Working through a nanobody interface on an HTH lysR-type domain

The target is an HTH lysR-type domain-containing protein from Eubacteriales, and the sequence shown may be one domain of it. Domains of this kind typically help bacterial transcription regulators bind DNA. The binder is a nanobody, a single antibody domain that reaches its target mainly through three loops, CDR1, CDR2 and CDR3. Residues are numbered sequentially along each chain as shown.

Target sequence: MENNLKVKIRIHLFTNSKCYGPGIQEVLEKVDTFGSLRSAAADMNMAYSKAWKMVKTCEESLGFKLLISSTGGKNGGGAHLTDEARMFMEAYNQYCCEVIAFSEKLLEKKFGFYKNN

Starting binder sequence: QVQLAETGGGLVQPGGARTLSCAASESISRPYAMGWYRQAPGKPRELVAEIKIDGDTKYGDSLKGRFTISRDNAANTVNLQMNNLAPEDTALYYCNAKGLRFGKEREYWGQGTQVTVSS

Modelled complex:
Amino acid sequence: MENNLKVKIRIHLFTNSKCYGPGIQEVLEKVDTFGSLRSAAADMNMAYSKAWKMVKTCEESLGFKLLISSTGGKNGGGAHLTDEARMFMEAYNQYCCEVIAFSEKLLEKKFGFYKNN
Amino acid sequence: QVQLAETGGGLVQPGGARTLSCAASESISRPYAMGWYRQAPGKPRELVAEIKIDGDTKYGDSLKGRFTISRDNAANTVNLQMNNLAPEDTALYYCNAKGLRFGKEREYWGQGTQVTVSS
Repeated sequence: MENNLKVKIRIHLFTNSKCYGPGIQEVLEKVDTFGSLRSAAADMNMAYSKAWKMVKTCEESLGFKLLISSTGGKNGGGAHLTDEARMFMEAYNQYCCEVIAFSEKLLEKKFGFYKNN
Repeated sequence: QVQLAETGGGLVQPGGARTLSCAASESISRPYAMGWYRQAPGKPRELVAEIKIDGDTKYGDSLKGRFTISRDNAANTVNLQMNNLAPEDTALYYCNAKGLRFGKEREYWGQGTQVTVSS
């Protein structure tokens, strides 16, 4: 590896306020993985009430629901992503991936003179 | 669970050709880069080829021209066409993917597929 310089990019989407970024994406991906907001929050070492507020604030800013609650899930109450959430999460992921891929190319172009070996 | 599945390894004669294929599971949603590395016994792992989501490619210094990487973003697969194989190409070939999961950049490695160029 000839170049040790690296770039990190964190992307936040806004309406009238910040509403969607890496944090909410992680919560939603973990709800999809674990089947509940409580389990997702626990995995993130986050209070359930904080995770719930993040989701509700994001739903309010976006104008659609992200989660559907279900009762009687395996671990006491479950949650599922809405179709709108899945669509938004996929678009966000693709957006970020394309930005990162381009940014790495641009990094090499603009900073190719850097050799910290 | 298996996140990267390599196929196409095996024994091949000098001068021969072989295509390696790697499929990324749906849990690795649309990696921004996929590629191949190889490791021969007693040597460090080295880049063979990488292809980004936009199609841009990068090859190891001595491999360009004999090897061609391609990618099917819809199928989350990457292929390595290897031509004019020689004994020095004998190695364990690893699939690699770089993506975003759980809010973070993630790097994934396959278990490797052996390519042996003999005689």

Structures and changes in binding alike are computed here, not measured. In the starting model, the binder sits against two target helix stretches, P22 to T33 and N93 to E108. From CDR1, S29 hydrogen-bonds to target E90, R30 packs on Q94, and Y32 lies on C97 and I100. CDR2 brings charge: K52 forms a salt bridge with target E104 and D54 one with K105, while D56 packs on K105 and I53 on E98. In CDR3, L100 packs on target C96, C97 and I100, with a backbone hydrogen bond to N93. R101 hydrogen-bonds to T33, F102 covers E26, E29 and K30 and makes a backbone hydrogen bond to E29, and E105 packs on I100. Each step below changes the best design so far.

Step 1. Does the R101→L variant bind the target better or worse than the starting design? Result: Worse; predicted binding drops a long way, and the starting design stays the best. R101, in CDR3, hydrogen-bonds to target T33. Leucine is greasy and cannot replace that bond, which is a likely reason for the loss. The model finds no trustworthy placement for the variant, so its new contacts cannot be read.

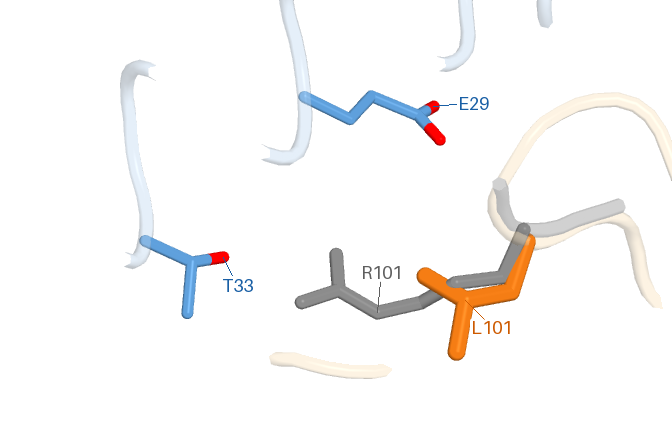
R101→L beside target E29 and T33, with the old side chain gray, the new one orange and the target's residues blue. The close-ups each come from a single predicted structure, whose polar contacts are dashed; the discussion ignores those that don't recur across predictions.

Step 2. Is R101→S likely to gain or lose affinity for the target? Result: Likely to lose affinity, by a large predicted margin; the best design so far is unchanged. Serine is polar and can hydrogen-bond, yet it is much shorter than arginine and uncharged. Perhaps it cannot span the distance to target T33. Again no dependable pose emerges to check this.

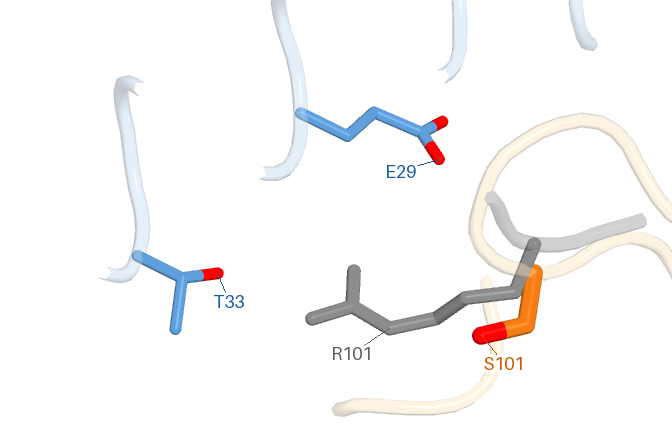
R101→S beside target E29 and T33.

Step 3. Does S29→L + R101→V strengthen how the binder holds onto the target? Result: No, predicted binding gets much weaker, and neither substitution is kept. The starting side chains hydrogen-bond to target E90 (S29, CDR1) and T33 (R101, CDR3). Both replacements are greasy and can form neither bond, a plausible cause. The variant has no reliable pose, and the pair cannot be split into separate effects.

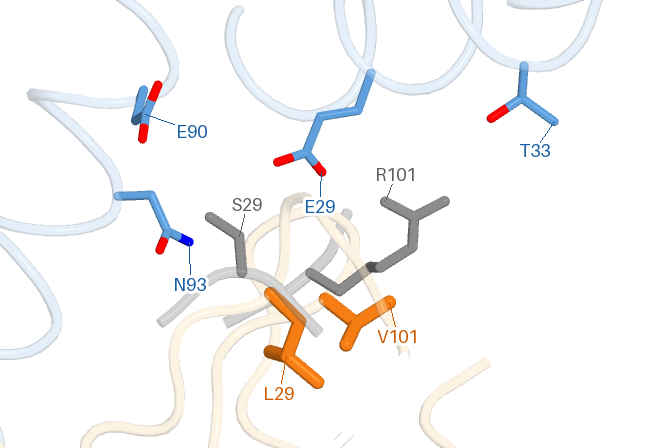
S29→L and R101→V, with target E29, T33, E90 and N93.

Step 4. Does D56→F do anything to binding at all? Result: Not really, it is predicted to be neutral, so the best design so far stays as it is. D56, in CDR2, packs on target K105, and phenylalanine does too. That shared contact may be why little changes. Elsewhere S29 loses its hydrogen bond to target E90 and K52 its packing on K105, apparently at little cost.

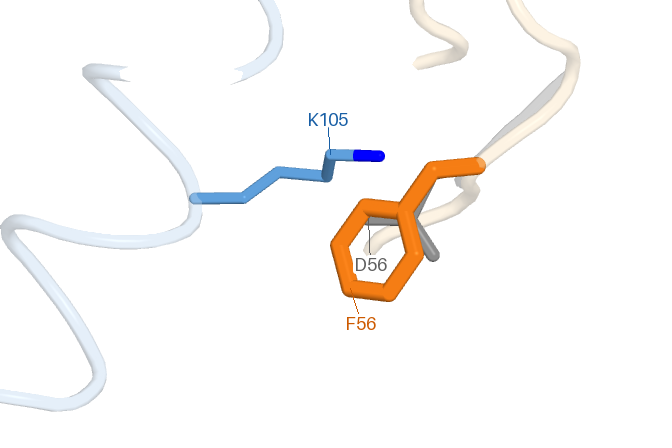
D56→F beside target K105.

Step 5. Up, down or flat: how does F102→T affect binding? Result: Down, and far down, by prediction; the substitution is dropped. F102, in CDR3, spreads over target E26, E29 and K30, and its backbone hydrogen-bonds to E29. Threonine is small and has no aromatic ring, so it probably cannot cover the same surface. The model gives no settled position for the variant.

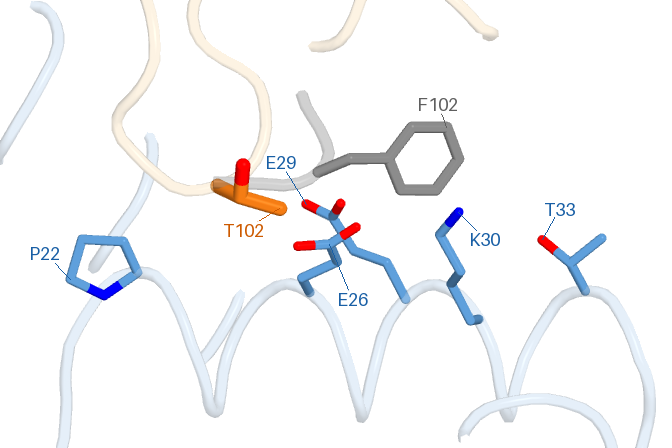
F102→T with target P22, E26, E29, K30 and T33.

Step 6. Does the S29→T variant bind better or worse than the best design so far? Result: Neither; predicted binding is about the same, and serine stays. The CDR1 side chain gives up its hydrogen bond to target E90 and only brushes N93. Meanwhile D56 gains a salt bridge with target K105, and binder E50 comes near E104, where two negative charges should repel. These changes may roughly cancel.

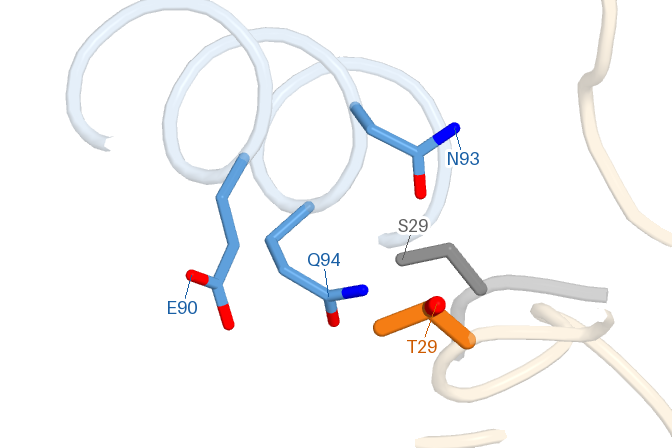
S29→T beside target E90, N93 and Q94.

Step 7. Is R30→I + G103→A likely to gain or lose affinity? Result: Likely to gain affinity, by prediction, so both substitutions are carried forward. In CDR1, R30 packed on target Q94, while I30 only grazes N93, Q94 and C97. In CDR3, G103 made slight contact, whereas A103 packs on target P22 and its backbone hydrogen-bonds to E29. Alanine's small greasy side chain plausibly suits the proline. I53 also reaches C97, though S29 loses its bond to E90, L100 its backbone bond to N93, and E105 its packing on I100. The pair was tried only together, so the credit stays shared.

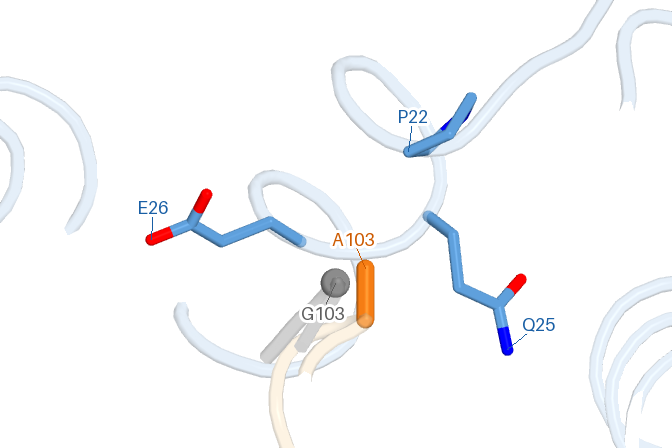
G103→A beside target P22, Q25 and E26.

Step 8. Does L100→P + A103→T strengthen how the binder holds onto the target? Result: No, predicted binding becomes much weaker, and the best design so far stands. L100, in CDR3, packed on target C96, C97 and I100; P100 merely skims E90. T103 leaves P22 and E29 and instead lies against R86, M87 and E90, because the whole binder sits differently. Proline's rigidity may disturb the loop, but the two effects cannot be separated.

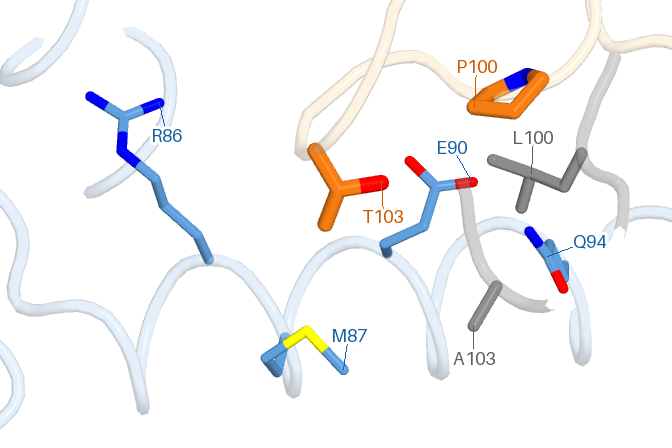
L100→P and A103→T near target R86, M87, E90 and Q94, with the old binder laid onto the new pose.

Step 9. Does I30→M + Y32→R do anything to binding? Result: Yes, it is predicted to weaken it, so neither CDR1 substitution is kept. This is a surprise from the contacts alone. M30 packs on target Q94, and R32 still covers C97 and I100 while adding A101 and a salt bridge with E104. On the other side, K52 loses its packing on A101 and A103 its backbone bond to E29. The contacts do not clearly explain the drop.

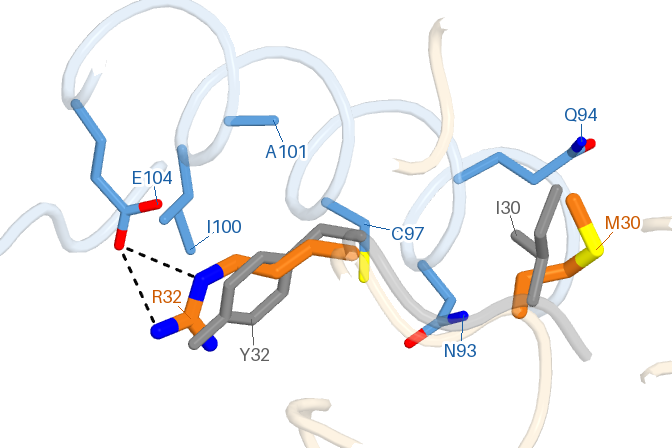
I30→M and Y32→R with target N93, Q94, C97, I100, A101 and E104.

Step 10. Up, down or flat: how does L100→N + E105→G affect binding? Result: Down, by a large predicted amount; the best design so far remains. L100 packs on target C96, C97 and I100, a greasy surface that polar asparagine probably suits poorly. E105, also in CDR3, makes only light contact with V7 and I100, and glycine has no side chain to offer there. No believable pose shows which change matters more.

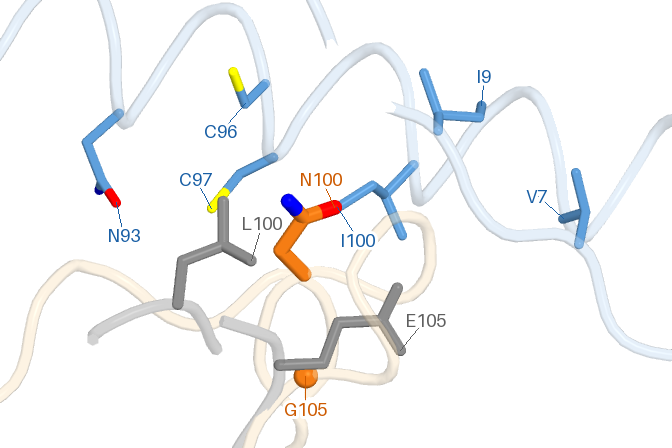
L100→N and E105→G near target V7, I9, N93, C96, C97 and I100, with the variant laid onto the earlier design's pose.

Step 11. Does Y32→H + R101→S bind better or worse than the best design so far? Result: Worse; predicted binding drops, and both substitutions are left behind. H32 still packs on target C97 and I100, but histidine is smaller and more polar than tyrosine, perhaps a poorer match. R101 now only lightly touches E29 and T33, and S101 keeps just the touch on E29. A103 also loses its backbone bond to E29. The share of each substitution is unknown.

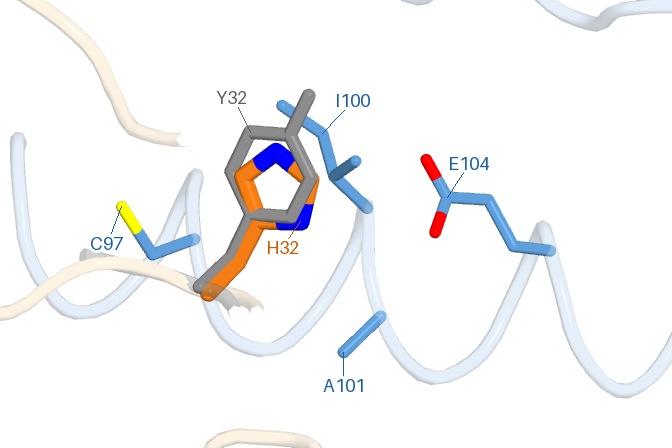
Y32→H beside target C97, I100, A101 and E104.

Step 12. Is E105→Q likely to gain or lose affinity? Result: Likely to gain affinity, by prediction, and Q105 is carried forward. The CDR3 glutamate barely met target V7 and I100. Glutamine's side chain hydrogen-bonds to the backbone of V7 and I9 and packs on K8 and I100. Its uncharged, polar end plausibly suits that loop. Two salt bridges also appear, K98 with target E104 and K104 with E26, outweighing, it seems, the lost I53 packing on C97 and A103 backbone bond to E29.

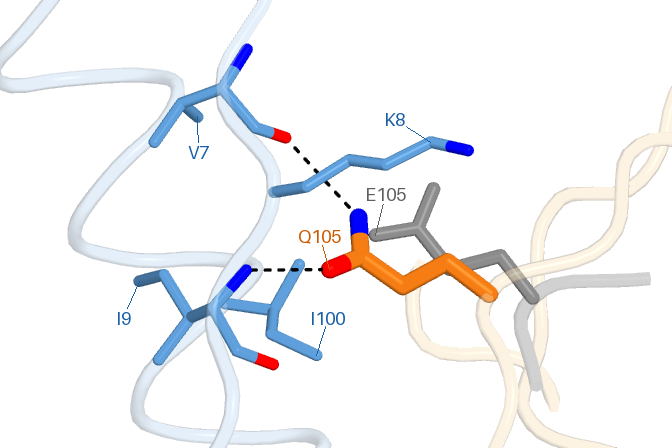
E105→Q with target V7, K8, I9 and I100.

Step 13. Does K52→R + Q105→I strengthen the hold on the target? Result: No, predicted binding gets much weaker, and the best design so far keeps K52 and Q105. In CDR2, R52 still packs on target A101 and K105 but loses the salt bridge with E104. In CDR3, I105 finds no lasting contact; its greasy side chain cannot make glutamine's hydrogen bonds. The salt bridges of K58 with target E108 and K98 with E104 vanish too. Which substitution does more harm is unresolved.

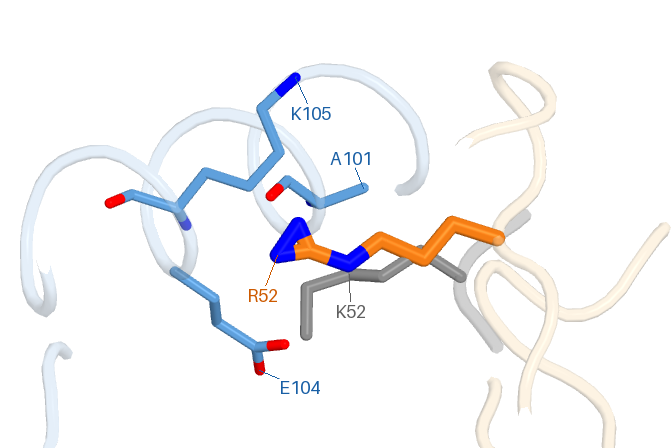
K52→R beside target A101, E104 and K105.

Step 14. Does K98→R + F102→W do anything to binding? Result: Yes, it is predicted to strengthen it, and both CDR3 substitutions are carried forward. R98 keeps the salt bridge with target E104. W102 covers E26, E29 and K30 as phenylalanine did, keeps the backbone bond to E29, and extends to T33. The larger ring may help, but this pair alone cannot show whether it does.

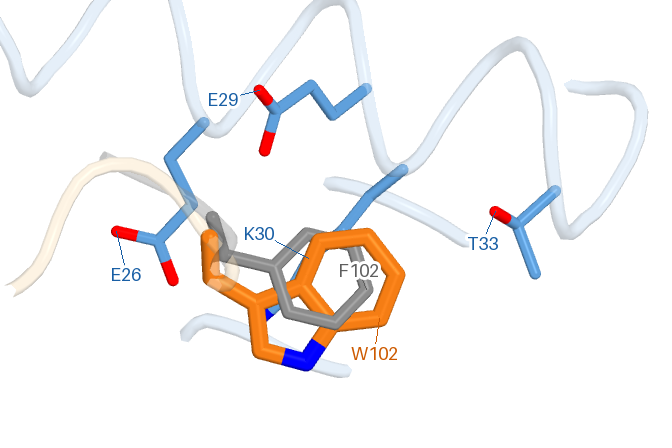
F102→W with target E26, E29, K30 and T33.

Step 15. Up, down or flat: how does D54→E + L100→Q affect binding? Result: Down, by prediction, so D54 and L100 stay. D54, in CDR2, held target K105 in a salt bridge; E54 just grazes I100. Q100 trades packing on C97 for packing and a hydrogen bond at E90, within a changed overall pose. Losing a charge pair and a greasy contact could account for the drop, though not in known proportions.

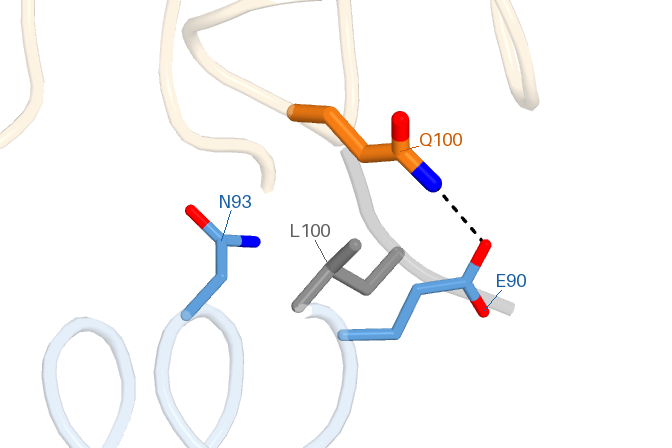
L100→Q near target E90 and N93, with the old binder laid onto the new pose.

Step 16. Does W102→F bind better or worse than the best design so far? Result: Neither; predicted binding is about the same, and W102 stays. F102 gives up T33 but keeps E26, E29, K30 and the backbone bond to E29, while L100 regains target I100. Either aromatic ring seems to serve. Since R98 is still present here, the gain in step 14 probably did not depend on tryptophan.

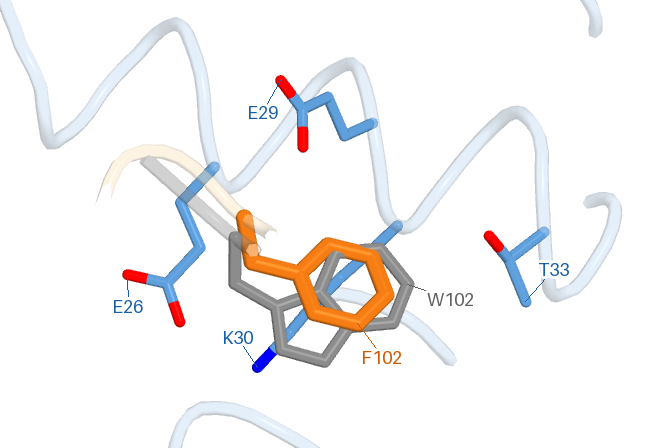
W102→F with target E26, E29, K30 and T33.

Step 17. Is S29→F + W102→F likely to gain or lose affinity? Result: Likely to lose affinity, by a large predicted margin; the best design so far is unchanged. W102→F alone was neutral, so suspicion falls on S29→F in CDR1. S29 only lightly touches target N93, and a bulky ring may not fit there. With no trustworthy pose, that remains a guess.

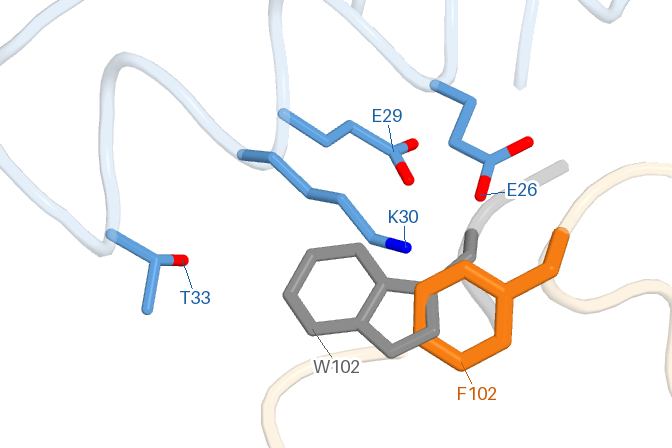
W102→F near target E26, E29, K30 and T33, with the variant laid onto the earlier design's pose.

Step 18. Does Y32→K strengthen how the binder holds onto the target? Result: No, predicted binding gets much weaker, and Y32 stays. Tyrosine packs on target C97, I100 and E104. Lysine could in principle attract E104, but it lacks the ring that covers the greasy residues, a likely reason for the loss. No reliable pose is available.

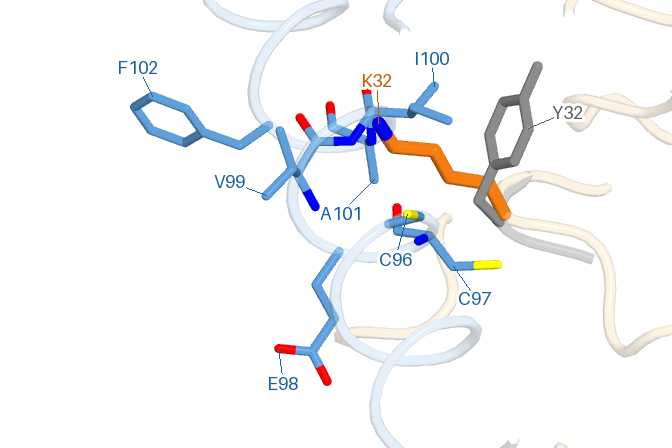
Y32→K near target C96, C97, E98, V99, I100, A101 and F102, with the variant laid onto the earlier design's pose.

The overall best is the design reached at step 14, carrying R30→I, G103→A, E105→Q, K98→R and F102→W. It is predicted to bind far better than the starting design, and its modelled interface is confident.

Final binder sequence: QVQLAETGGGLVQPGGARTLSCAASESISIPYAMGWYRQAPGKPRELVAEIKIDGDTKYGDSLKGRFTISRDNAANTVNLQMNNLAPEDTALYYCNARGLRWAKQREYWGQGTQVTVSS

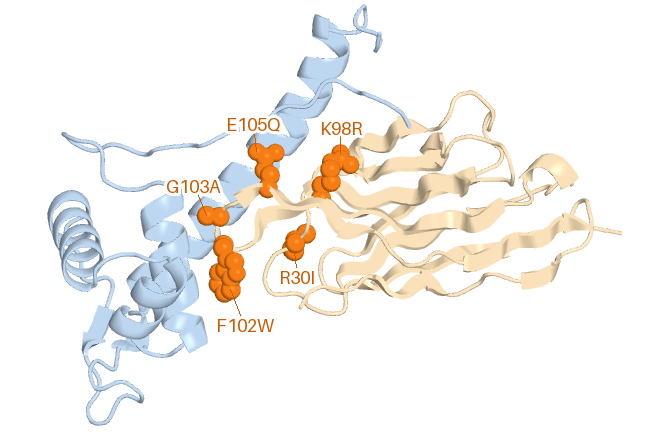
The whole final complex, with the target pale blue, the binder pale orange, and the side chains that differ from the start shown as orange spheres.

What this target wants from a binder

Around target C97 and I100, the predictions favor greasy and aromatic side chains. Y32 is the anchor: lysine alone is predicted to be far worse, and arginine and histidine both sit in losing pairs. L100 looks similar, since proline, asparagine and glutamine all lose, though never tested alone.

The nearby charges call for matching partners. K52 and R98 pair with target E104, K58 with E108, and D54 and D56 with K105. Keeping K52 and D54 is the safer choice, although K52→R and D54→E were tried only in company. D56 tolerated phenylalanine, but before its salt bridge had formed.

On the helix from P22 to T33, position 102 wants a broad aromatic ring, phenylalanine or tryptophan; threonine is predicted to fail. Small A103 fits against P22 and Q25, and K104 pairs with E26. By the loop at V7 to I9, glutamine at 105 is favored, and glycine or isoleucine there appears only in losing pairs.

R101 is best left alone despite its light contacts, as leucine and serine each lost badly. At S29, threonine is tolerated, while bulky leucine and phenylalanine appear only in pairs that lose heavily. Above all, the predictions advise against trading a ring or a matched charge for a side chain that merely looks similar.